The target was an RNA-binding protein from Candidatus Desantisbacteria.

Target sequence: MARREPEKIGDILKRVVRNLGIDARMREQTLFSIWNEVVGNKIAGHARPSHIRRGRLTVLVENSGYIQEYSFLKKELQRKLNAILDKAIIKEIVFRVG

Starting antibody Fv (VH and VL, each numbered sequentially): VH: QVQLVESGGGVVQPGRSLRLSCAASGFTFSSYFMHWVRQAPGKGLEWVAIILLNSDEKYYADSVKGRFTISRDNSKNTLHLQMNSLRAEDTAIYYCARLMYVIVGDDIGFAFDVWGQGTTVTVSS VL: QSVLTQPPSVSEAPRQRVTISCSGSSSNIGKEAVNWYQQFPGKAPKLLIYYNNLRHSGVSDRFSGSKSGTSASLAISGLQSEDEAYYYCAALDDSLSEFVFGGGTKLTVL

Folding the sequences together gives this model.
Amino acid sequence: MARREPEKIGDILKRVVRNLGIDARMREQTLFSIWNEVVGNKIAGHARPSHIRRGRLTVLVENSGYIQEYSFLKKELQRKLNAILDKAIIKEIVFRVG
Amino acid sequence: QVQLVESGGGVVQPGRSLRLSCAASGFTFSSYFMHWVRQAPGKGLEWVAIILLNSDEKYYADSVKGRFTISRDNSKNTLHLQMNSLRAEDTAIYYCARLMYVIVGDDIGFAFDVWGQGTTVTVSS
Amino acid sequence: QSVLTQPPSVSEAPRQRVTISCSGSSSNIGKEAVNWYQQFPGKAPKLLIYYNNLRHSGVSDRFSGSKSGTSASLAISGLQSEDEAYYYCAALDDSLSEFVFGGGTKLTVL
């Protein structure tokens, strides 16, 4: 029987990352890295992502006026963020002052 | 402040050995895959080696396999490269680099997001 | 000879747009995500673009990346003198089982 070929480094790295079981934290890292590109500099100047828990993205805003203004954008932001994440990870966006 | 600082470079004759060190600070060192990447004078970047979270999992570029050994000490936040049987073509700046990963859908990407300033190795008669 | 092929140099006038190409194969760019690094003379490389088109933290939106088939491109708009540097593309290569870099492109702002 022919000797099995060694596993390739790309497959090894991907397997190890998947086995770490830190999927939610990795997706947060991706989201935070792309935030300004998705929402634009104007929104990014007053709002920043905090965390994702069970499909809920918490976004911290400068003051309560931005909560009302940005609430009209929730569905569009959710759609854009999920499109870049290439999976329907975000089920809800919540704005909080912080 | 995330920082990587290399040391141990120098001028050596062919066939001799050198040991490079990289001191890491400002992040949880044991949670990251670590690399050495080199750059010969006037040339581009060349990947040298990776060590995974487990100090026993190591992989090398073919150009250094059997001569170089990567290692890490997670208790001291240090990465090392033992370079044996040095050749003129090993002359380069050696960079310590941290690997970041990102999950996009079901795919995973990898990039070197933090680099040290490098340490110079010259192999010359 | 680099596994990934880049032009040795490109040049363009200030405020214009330049594109730096990176040509690979099905074993690297055709299969794996592409990253871009910027390196000033005497300095360490720094990450610009990861996962084909995502900008690293602090990178100006004048920089953009794209990938099609086995090729990738870095575009820089609104060129400034501080953009003069070497630019490297990079990816995993499945055939070699290594991380591979392009040969680098020297950008000159005229």

All structures and binding outcomes here were predicted by computation rather than measured.

## Candidate 1

VH V102L with VL L92F: a worse predicted binder than the starting design, which remained the running best. VH V102 in CDR-H3 had rested against target T30, and VL L92 in CDR-L3 against target G10. Both replacements were larger and may have crowded the interface, but the complex could not be modelled reliably enough to tell.

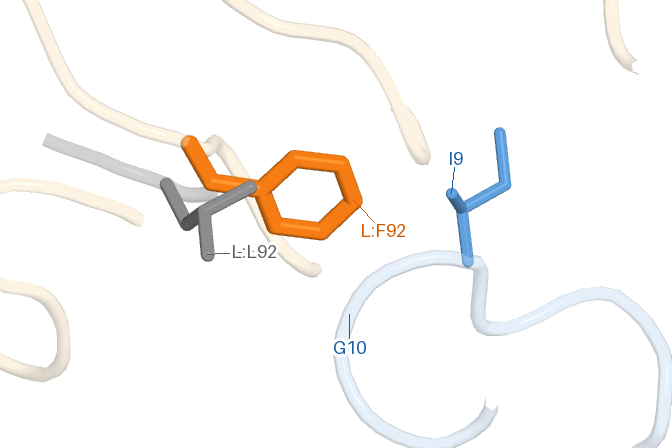
VL L92F near target I9 and G10, with the old side chain gray, the new one orange and target residues blue. Each close-up shows one of several predicted models, with close polar atoms joined by dashes; the text counts only contacts that most of the models share.

## Candidate 2

With VH L53I, Y101I and V102A, predicted binding was preserved, and the running best stood. In CDR-H2, VH I53 met target L20 as leucine had. In CDR-H3, VH I101 kept target V17 and M26 but lost I22, while VH A102 only grazed target T30. The VH G105 backbone gained a hydrogen bond to target R27. Smaller nonpolar side chains seemed sufficient here.

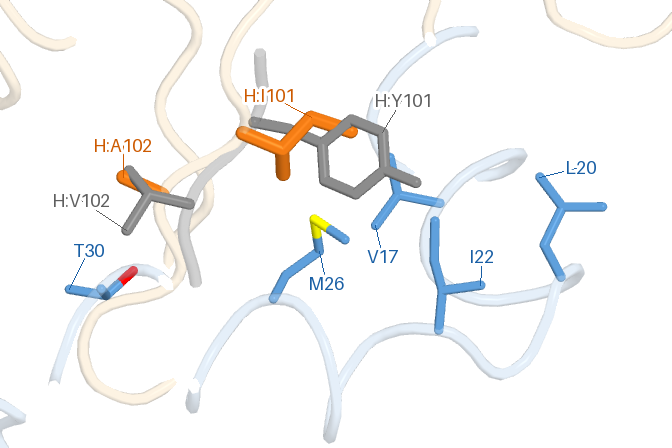
VH Y101I and V102A with target V17, L20, I22, M26 and T30.

## Candidate 3

Predicted affinity for VH F33I, G105P and D107G with VL E98Y: compromised. No dependable complex emerged, and the mutations were dropped. VH F33 in CDR-H1 had covered target L13, V16 and V17, VH G105 had hydrogen-bonded backbone to backbone with target L85, and VH D107 had paired with target K14. VL E98 had only brushed target I9. Proline lacks a backbone NH and glycine a charge, so several losses were plausible.

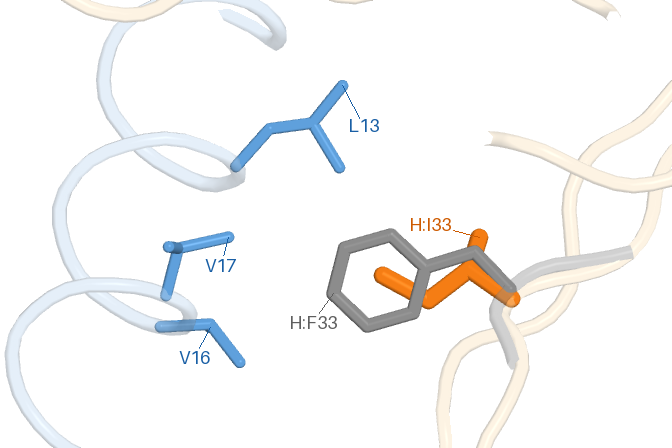
VH F33I laid onto the earlier design's pose, beside target L13, V16 and V17.

## Candidate 4

The VH F33L, I50V, Y101F and I108N combination was predicted to reduce affinity and was discarded. The original residues had together covered a largely hydrophobic target surface, including L13, V16, V17, I22 and M26. The new pose was uncertain, but shrinking these side chains and making VH 108 polar probably left that surface less well buried.

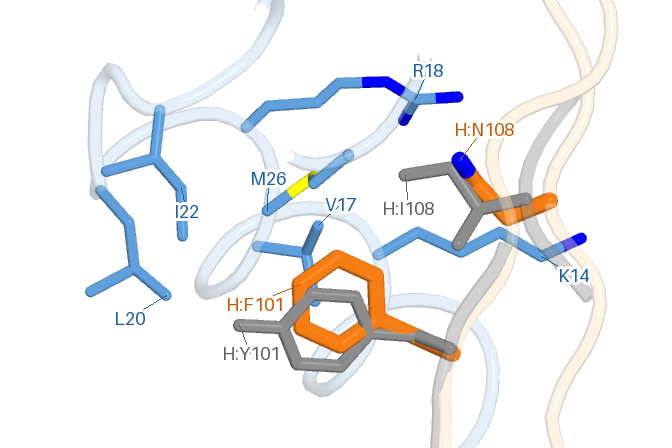
VH Y101F and I108N laid onto the earlier design's pose, with target K14, V17, R18, I22 and M26.

## Candidate 5

Our model suggested that VH L53I with VL N53R had little effect on recognition, so neither was kept. VH I53 again lay against target L20. In CDR-L2, VL N53 had skimmed target E37, and the arginine found no lasting partner. VL D94 picked up a contact with target K8, without evident benefit.

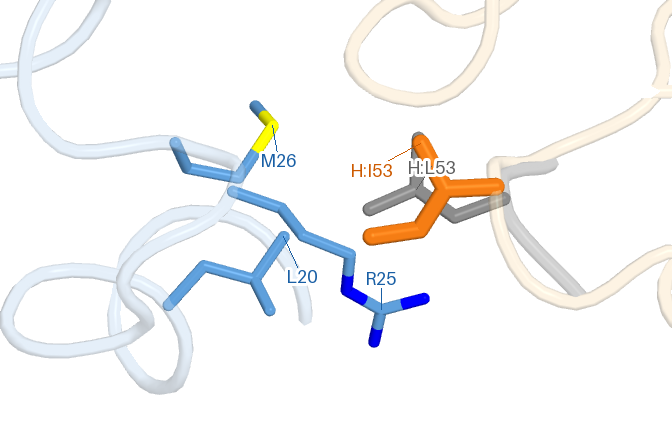
VH L53I near target L20, R25 and M26, with the old binder laid onto the new pose.

## Candidate 6

With VH Y101V and VL E32W and D94Q, the predicted grip was about as tight as before, leaving the running best unchanged. VL Q94 replaced a like-charge approach to target D11 with a hydrogen bond. VL W32 in CDR-L1 lay against target G10 and K14 but gave up the K14 salt bridge. VH V101 held target V17 and M26, while VH F110 lost target K14 and V17. Gains and losses may have cancelled.

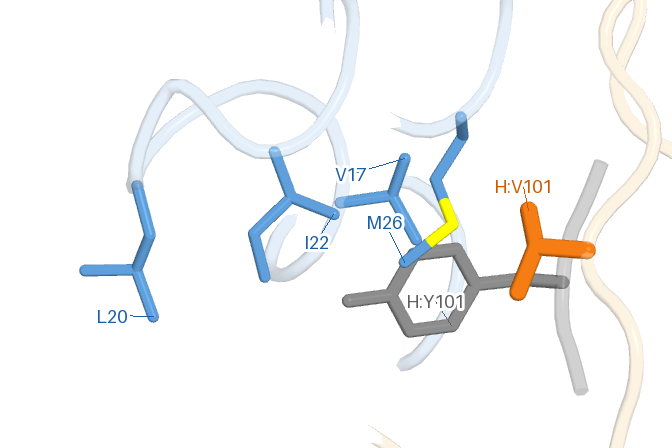
VH Y101V with target V17, L20, I22 and M26.

## Candidate 7

VH Y59R, Y101K, G105D and D107N: a weaker binder by prediction, with no trustworthy pose, and not retained. The tyrosines had contacted hydrophobic target residues, VH Y59 at I12 and VH Y101 at V17, I22 and M26. Burying charges there would probably be costly. VH N107 also lacked the charge that had paired with target K14.

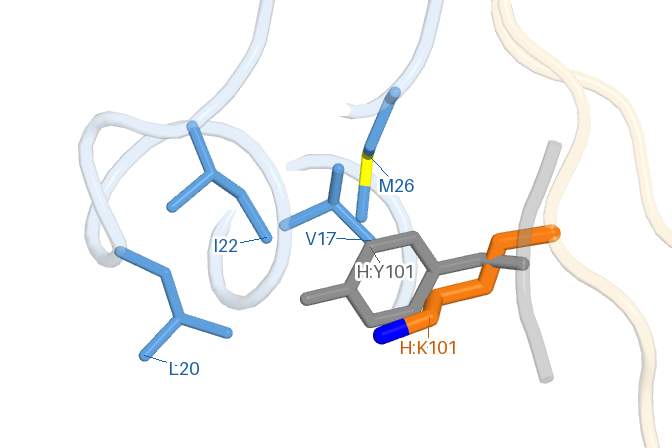
VH Y101K with target V17, L20, I22 and M26.

## Candidate 8

For VH V104N and G105E, computed binding was essentially preserved, and the running best stayed. VH V104 had lightly touched target I84, L85 and D86, and VH G105 had bonded to the target L85 backbone. Neither replacement made a persistent contact, suggesting that the tip of CDR-H3 contributed little in this design.

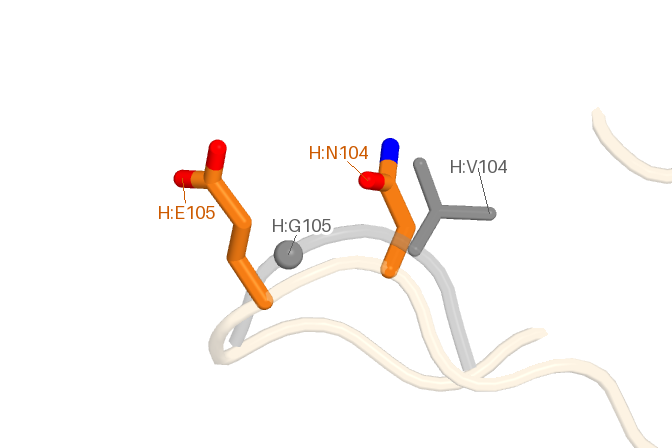
VH G105E and V104N, with the old binder laid onto the new pose and no target residue close enough to draw.

## Candidate 9

Predicted affinity for VH G105R with VL D94H and S95F: about unaltered, so none was carried forward. VH R105 lost the backbone bond to target L85. VL H94 lay against target K8, and VL F95 merely grazed that lysine, as serine had. Once again, removing the negative charge near target D11 brought no net gain.

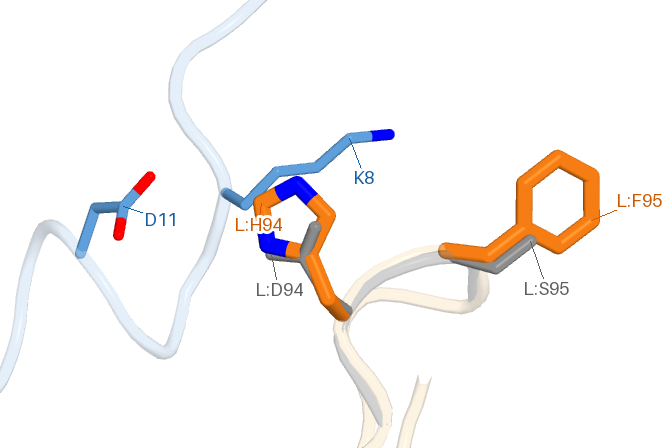
VL D94H and S95F near target K8 and D11, with the old binder laid onto the new pose.

## Candidate 10

VH Y101F, G105F and F110Y together made an affinity-reducing change in the model and were set aside. VH F101 kept target V17 and M26, and VH F105 reached target I52 and I89. VH F110 had lain across target L13, K14 and V17; tyrosine kept L13 and hydrogen-bonded to the K14 backbone. Target contacts from VH I50 to L13, D107 to K14 and I108 to R18 disappeared. The new contacts apparently did not repay the disturbance along this helix.

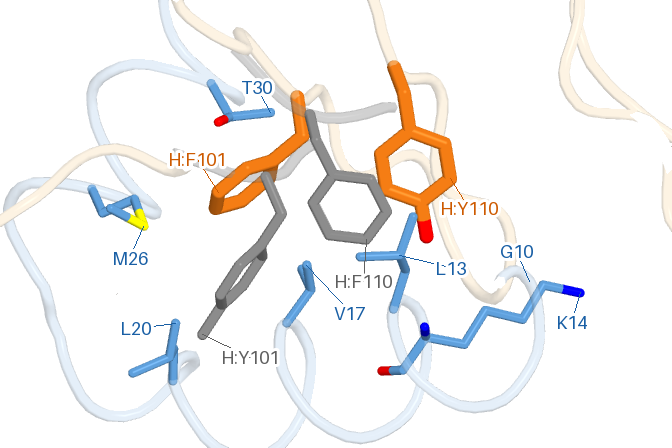
VH Y101F and F110Y with target L13, K14, V17 and M26.

## Candidate 11

Our model suggested that VH F29V, Y32N and I103V with VL N53R enhanced recognition, and this became the running best. VH I103 had only skimmed target R27 and T30. The shorter valine settled against target I22, M26 and R27, and its backbone hydrogen-bonded to T30. VL R53 now formed a salt bridge with target D86, bonded to the A83 backbone and leaned on I84. VH D106 also paired with target R27.

Neither CDR-H1 position, VH 29 or 32, held a steady contact before or after. Since VL N53R had found no partner in candidate 5, its new contacts probably depended on the accompanying mutations.

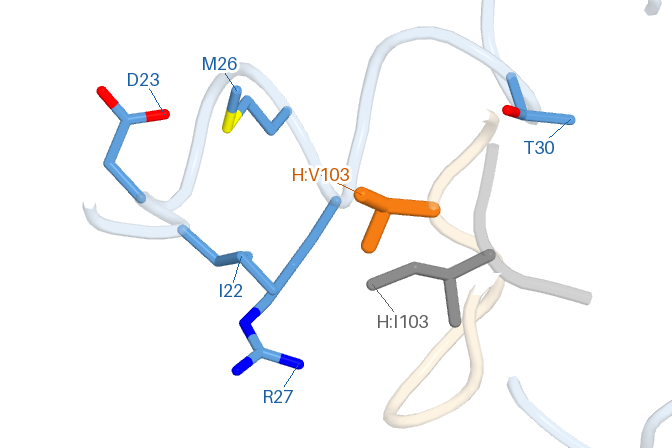
VH I103V with target I22, D23, M26, R27 and T30.

## Candidate 12

With VH L53N and VL D94Y, the predicted grip was looser, and candidate 11 remained the running best. VL Y94 contacted target K8 and hydrogen-bonded to D11. However, polar VH N53 scarcely reached target V16 and L20, which leucine had covered, and the salt bridge from VH D106 to target R27 vanished. Lost hydrophobic packing was a plausible cause, though it was not isolated.

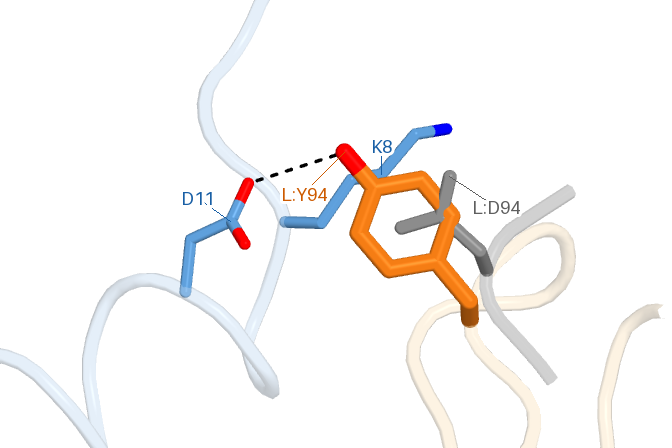
VL D94Y with target K8 and D11.

## Candidate 13

VH Y101I with G109S: a better predicted binder, and the new running best. VH I101 retained target V17 and M26 but released L20. VH 109 made no stable contact as glycine or serine. VH V103 exchanged target I22 for D23, framework VL Y50 gained a hydrogen bond to target S33, and VH L53 and V102 lost some packing. Serine may have restrained CDR-H3, but the contacts did not clearly explain the gain.

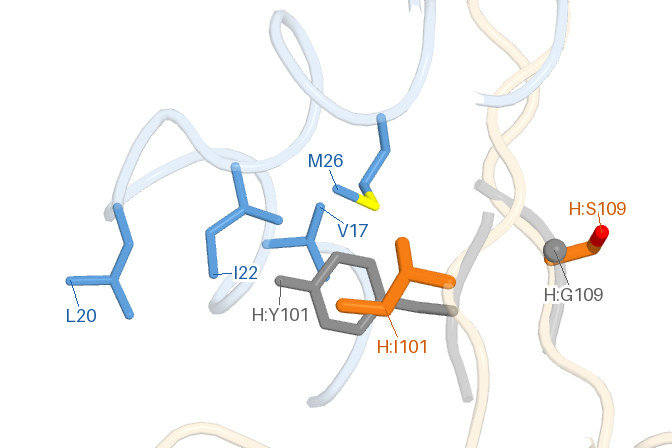
VH Y101I and G109S with target V17, L20, I22 and M26.

## Candidate 14

With VH L99A and V102A and VL H56R, predicted binding was enhanced, and all three joined the running best. VH A99 gave up a faint contact with target L13, VH 102 still only grazed target T30, and VL 56 had no steady partner either way. VH L52 regained its packing against target L13. Trimming CDR-H3 may have let neighbouring residues seat better, an indirect effect at most.

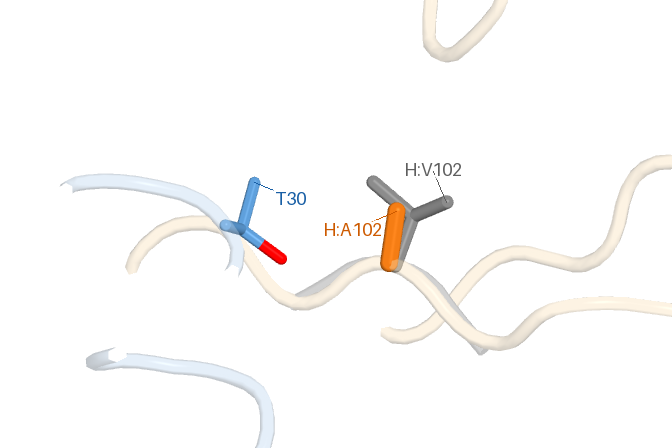
VH V102A beside target T30.

## Candidate 15

Predicted affinity for VH L52V with VL E32Q and R55D: severely compromised, so candidate 14 stayed. VH V52 shifted from target L13 to V16. Neutral VL Q32 lost the salt bridge to target K14, and VL D55 lost the one to target E37, putting like charges near each other. VH D107 also parted from target K87. Candidate 6 had tolerated losing the VL E32 bridge, so that loss alone seemed an unlikely explanation.

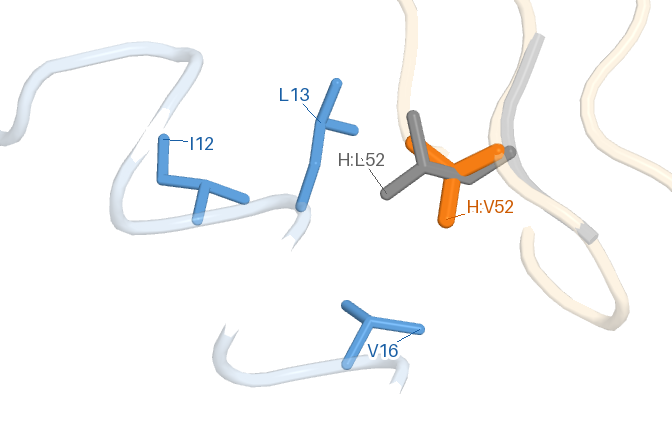
VH L52V with target I12, L13 and V16.

## Candidate 16

The VH F33L and G105R pair was predicted to reduce affinity sharply and was dropped. VH L33 reached only target L13, abandoning V16 and V17. VH R105 kept the backbone bond to target R27 and added contacts with K87 and I89. Because G105R had been tolerated in candidate 9, albeit in an earlier background, the missing aromatic ring was the likelier cause.

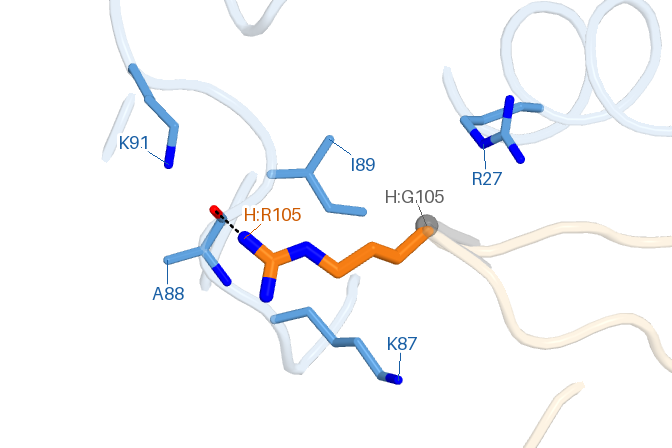
VH G105R with target R27, K87, A88, I89 and K91.

## Candidate 17

Our model suggested that VH D107E and I108A with VL Y50I and E98M greatly hindered recognition, and none was kept. VH A108 was too short to reproduce isoleucine's packing against target K14, V17 and R18. VH E107 lost the salt bridge to target K87 despite keeping its charge. VL I50 traded the hydrogen bond to target S33 for contact with I34, while VL 98 stayed marginal. New salt bridges from VH D106 to target R27 and K87 apparently could not compensate.

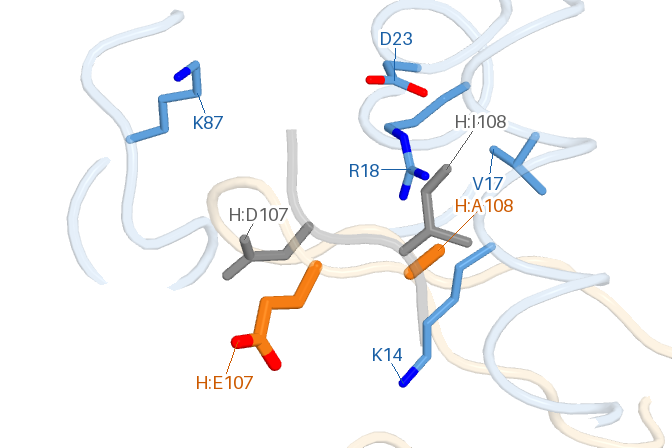
VH I108A and D107E with target K14, V17, R18, D23 and K87.

## Candidate 18

With VH N54T and V103Q, the predicted grip was far looser, and the running best held. VH T54 in CDR-H2 made fuller contact with target L20. However, VH Q103 kept only target D23, losing M26, R27 and the backbone bond to T30. VL L54 also left target I84 and L85. The longer, polar glutamine probably fitted poorly where valine had nestled.

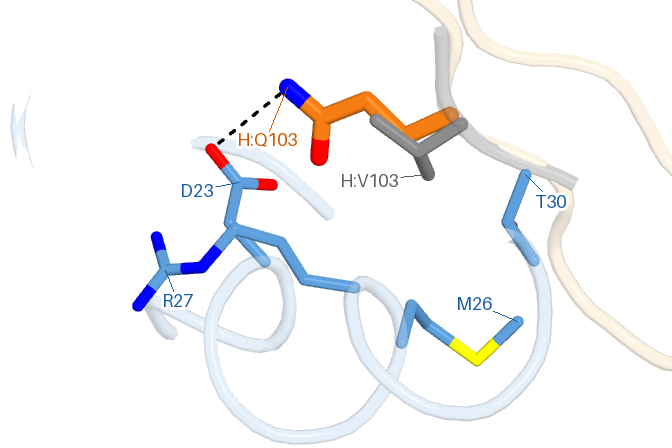
VH V103Q with target D23, M26, R27 and T30.

## The final design

Candidate 14 was the best overall, with a confidently modelled interface and far better predicted binding than the start. It carried VH F29V, Y32N, L99A, Y101I, V102A, I103V and G109S, plus VL N53R and H56R.

Final sequence: VH: QVQLVESGGGVVQPGRSLRLSCAASGFTVSSNFMHWVRQAPGKGLEWVAIILLNSDEKYYADSVKGRFTISRDNSKNTLHLQMNSLRAEDTAIYYCARAMIAVVGDDISFAFDVWGQGTTVTVSS VL: QSVLTQPPSVSEAPRQRVTISCSGSSSNIGKEAVNWYQQFPGKAPKLLIYYNRLRRSGVSDRFSGSKSGTSASLAISGLQSEDEAYYYCAALDDSLSEFVFGGGTKLTVL

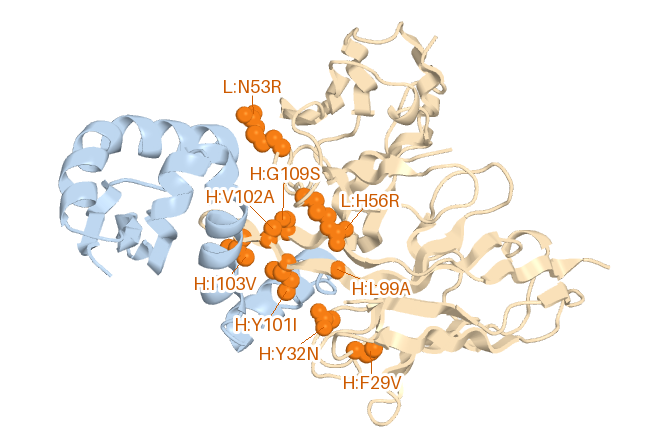
The whole final complex, with the target pale blue, the binder pale orange and side chains that differ from the start as orange spheres.

## What this target wanted from a binder

The predictions favored hydrophobic cover over the target helix bearing I9, L13, V16 and V17. It came from aromatic VH F33, W47, Y59 and F110 and VL F99, alongside aliphatic VH I50, L52 and I108. Near target I22 to T30, they favored a nonpolar VH 53 and compact CDR-H3 side chains: isoleucine at 101, alanine at 102 and valine at 103.

Around this core, the favored design paired opposite charges: VL E32 with target K14, VL R53 with target D86, VL R55 with target E37, and VH D107 with target K87. VL Y50 added a hydrogen bond to target S33, whereas replacing VL D94 never brought a net gain.

The predictions argued against shrinking VH F33 or I108, placing polar or charged side chains at VH 53, 101 or 103, and reversing the charge at VL 55. Because every candidate combined mutations, these preferences remained inferences about individual positions.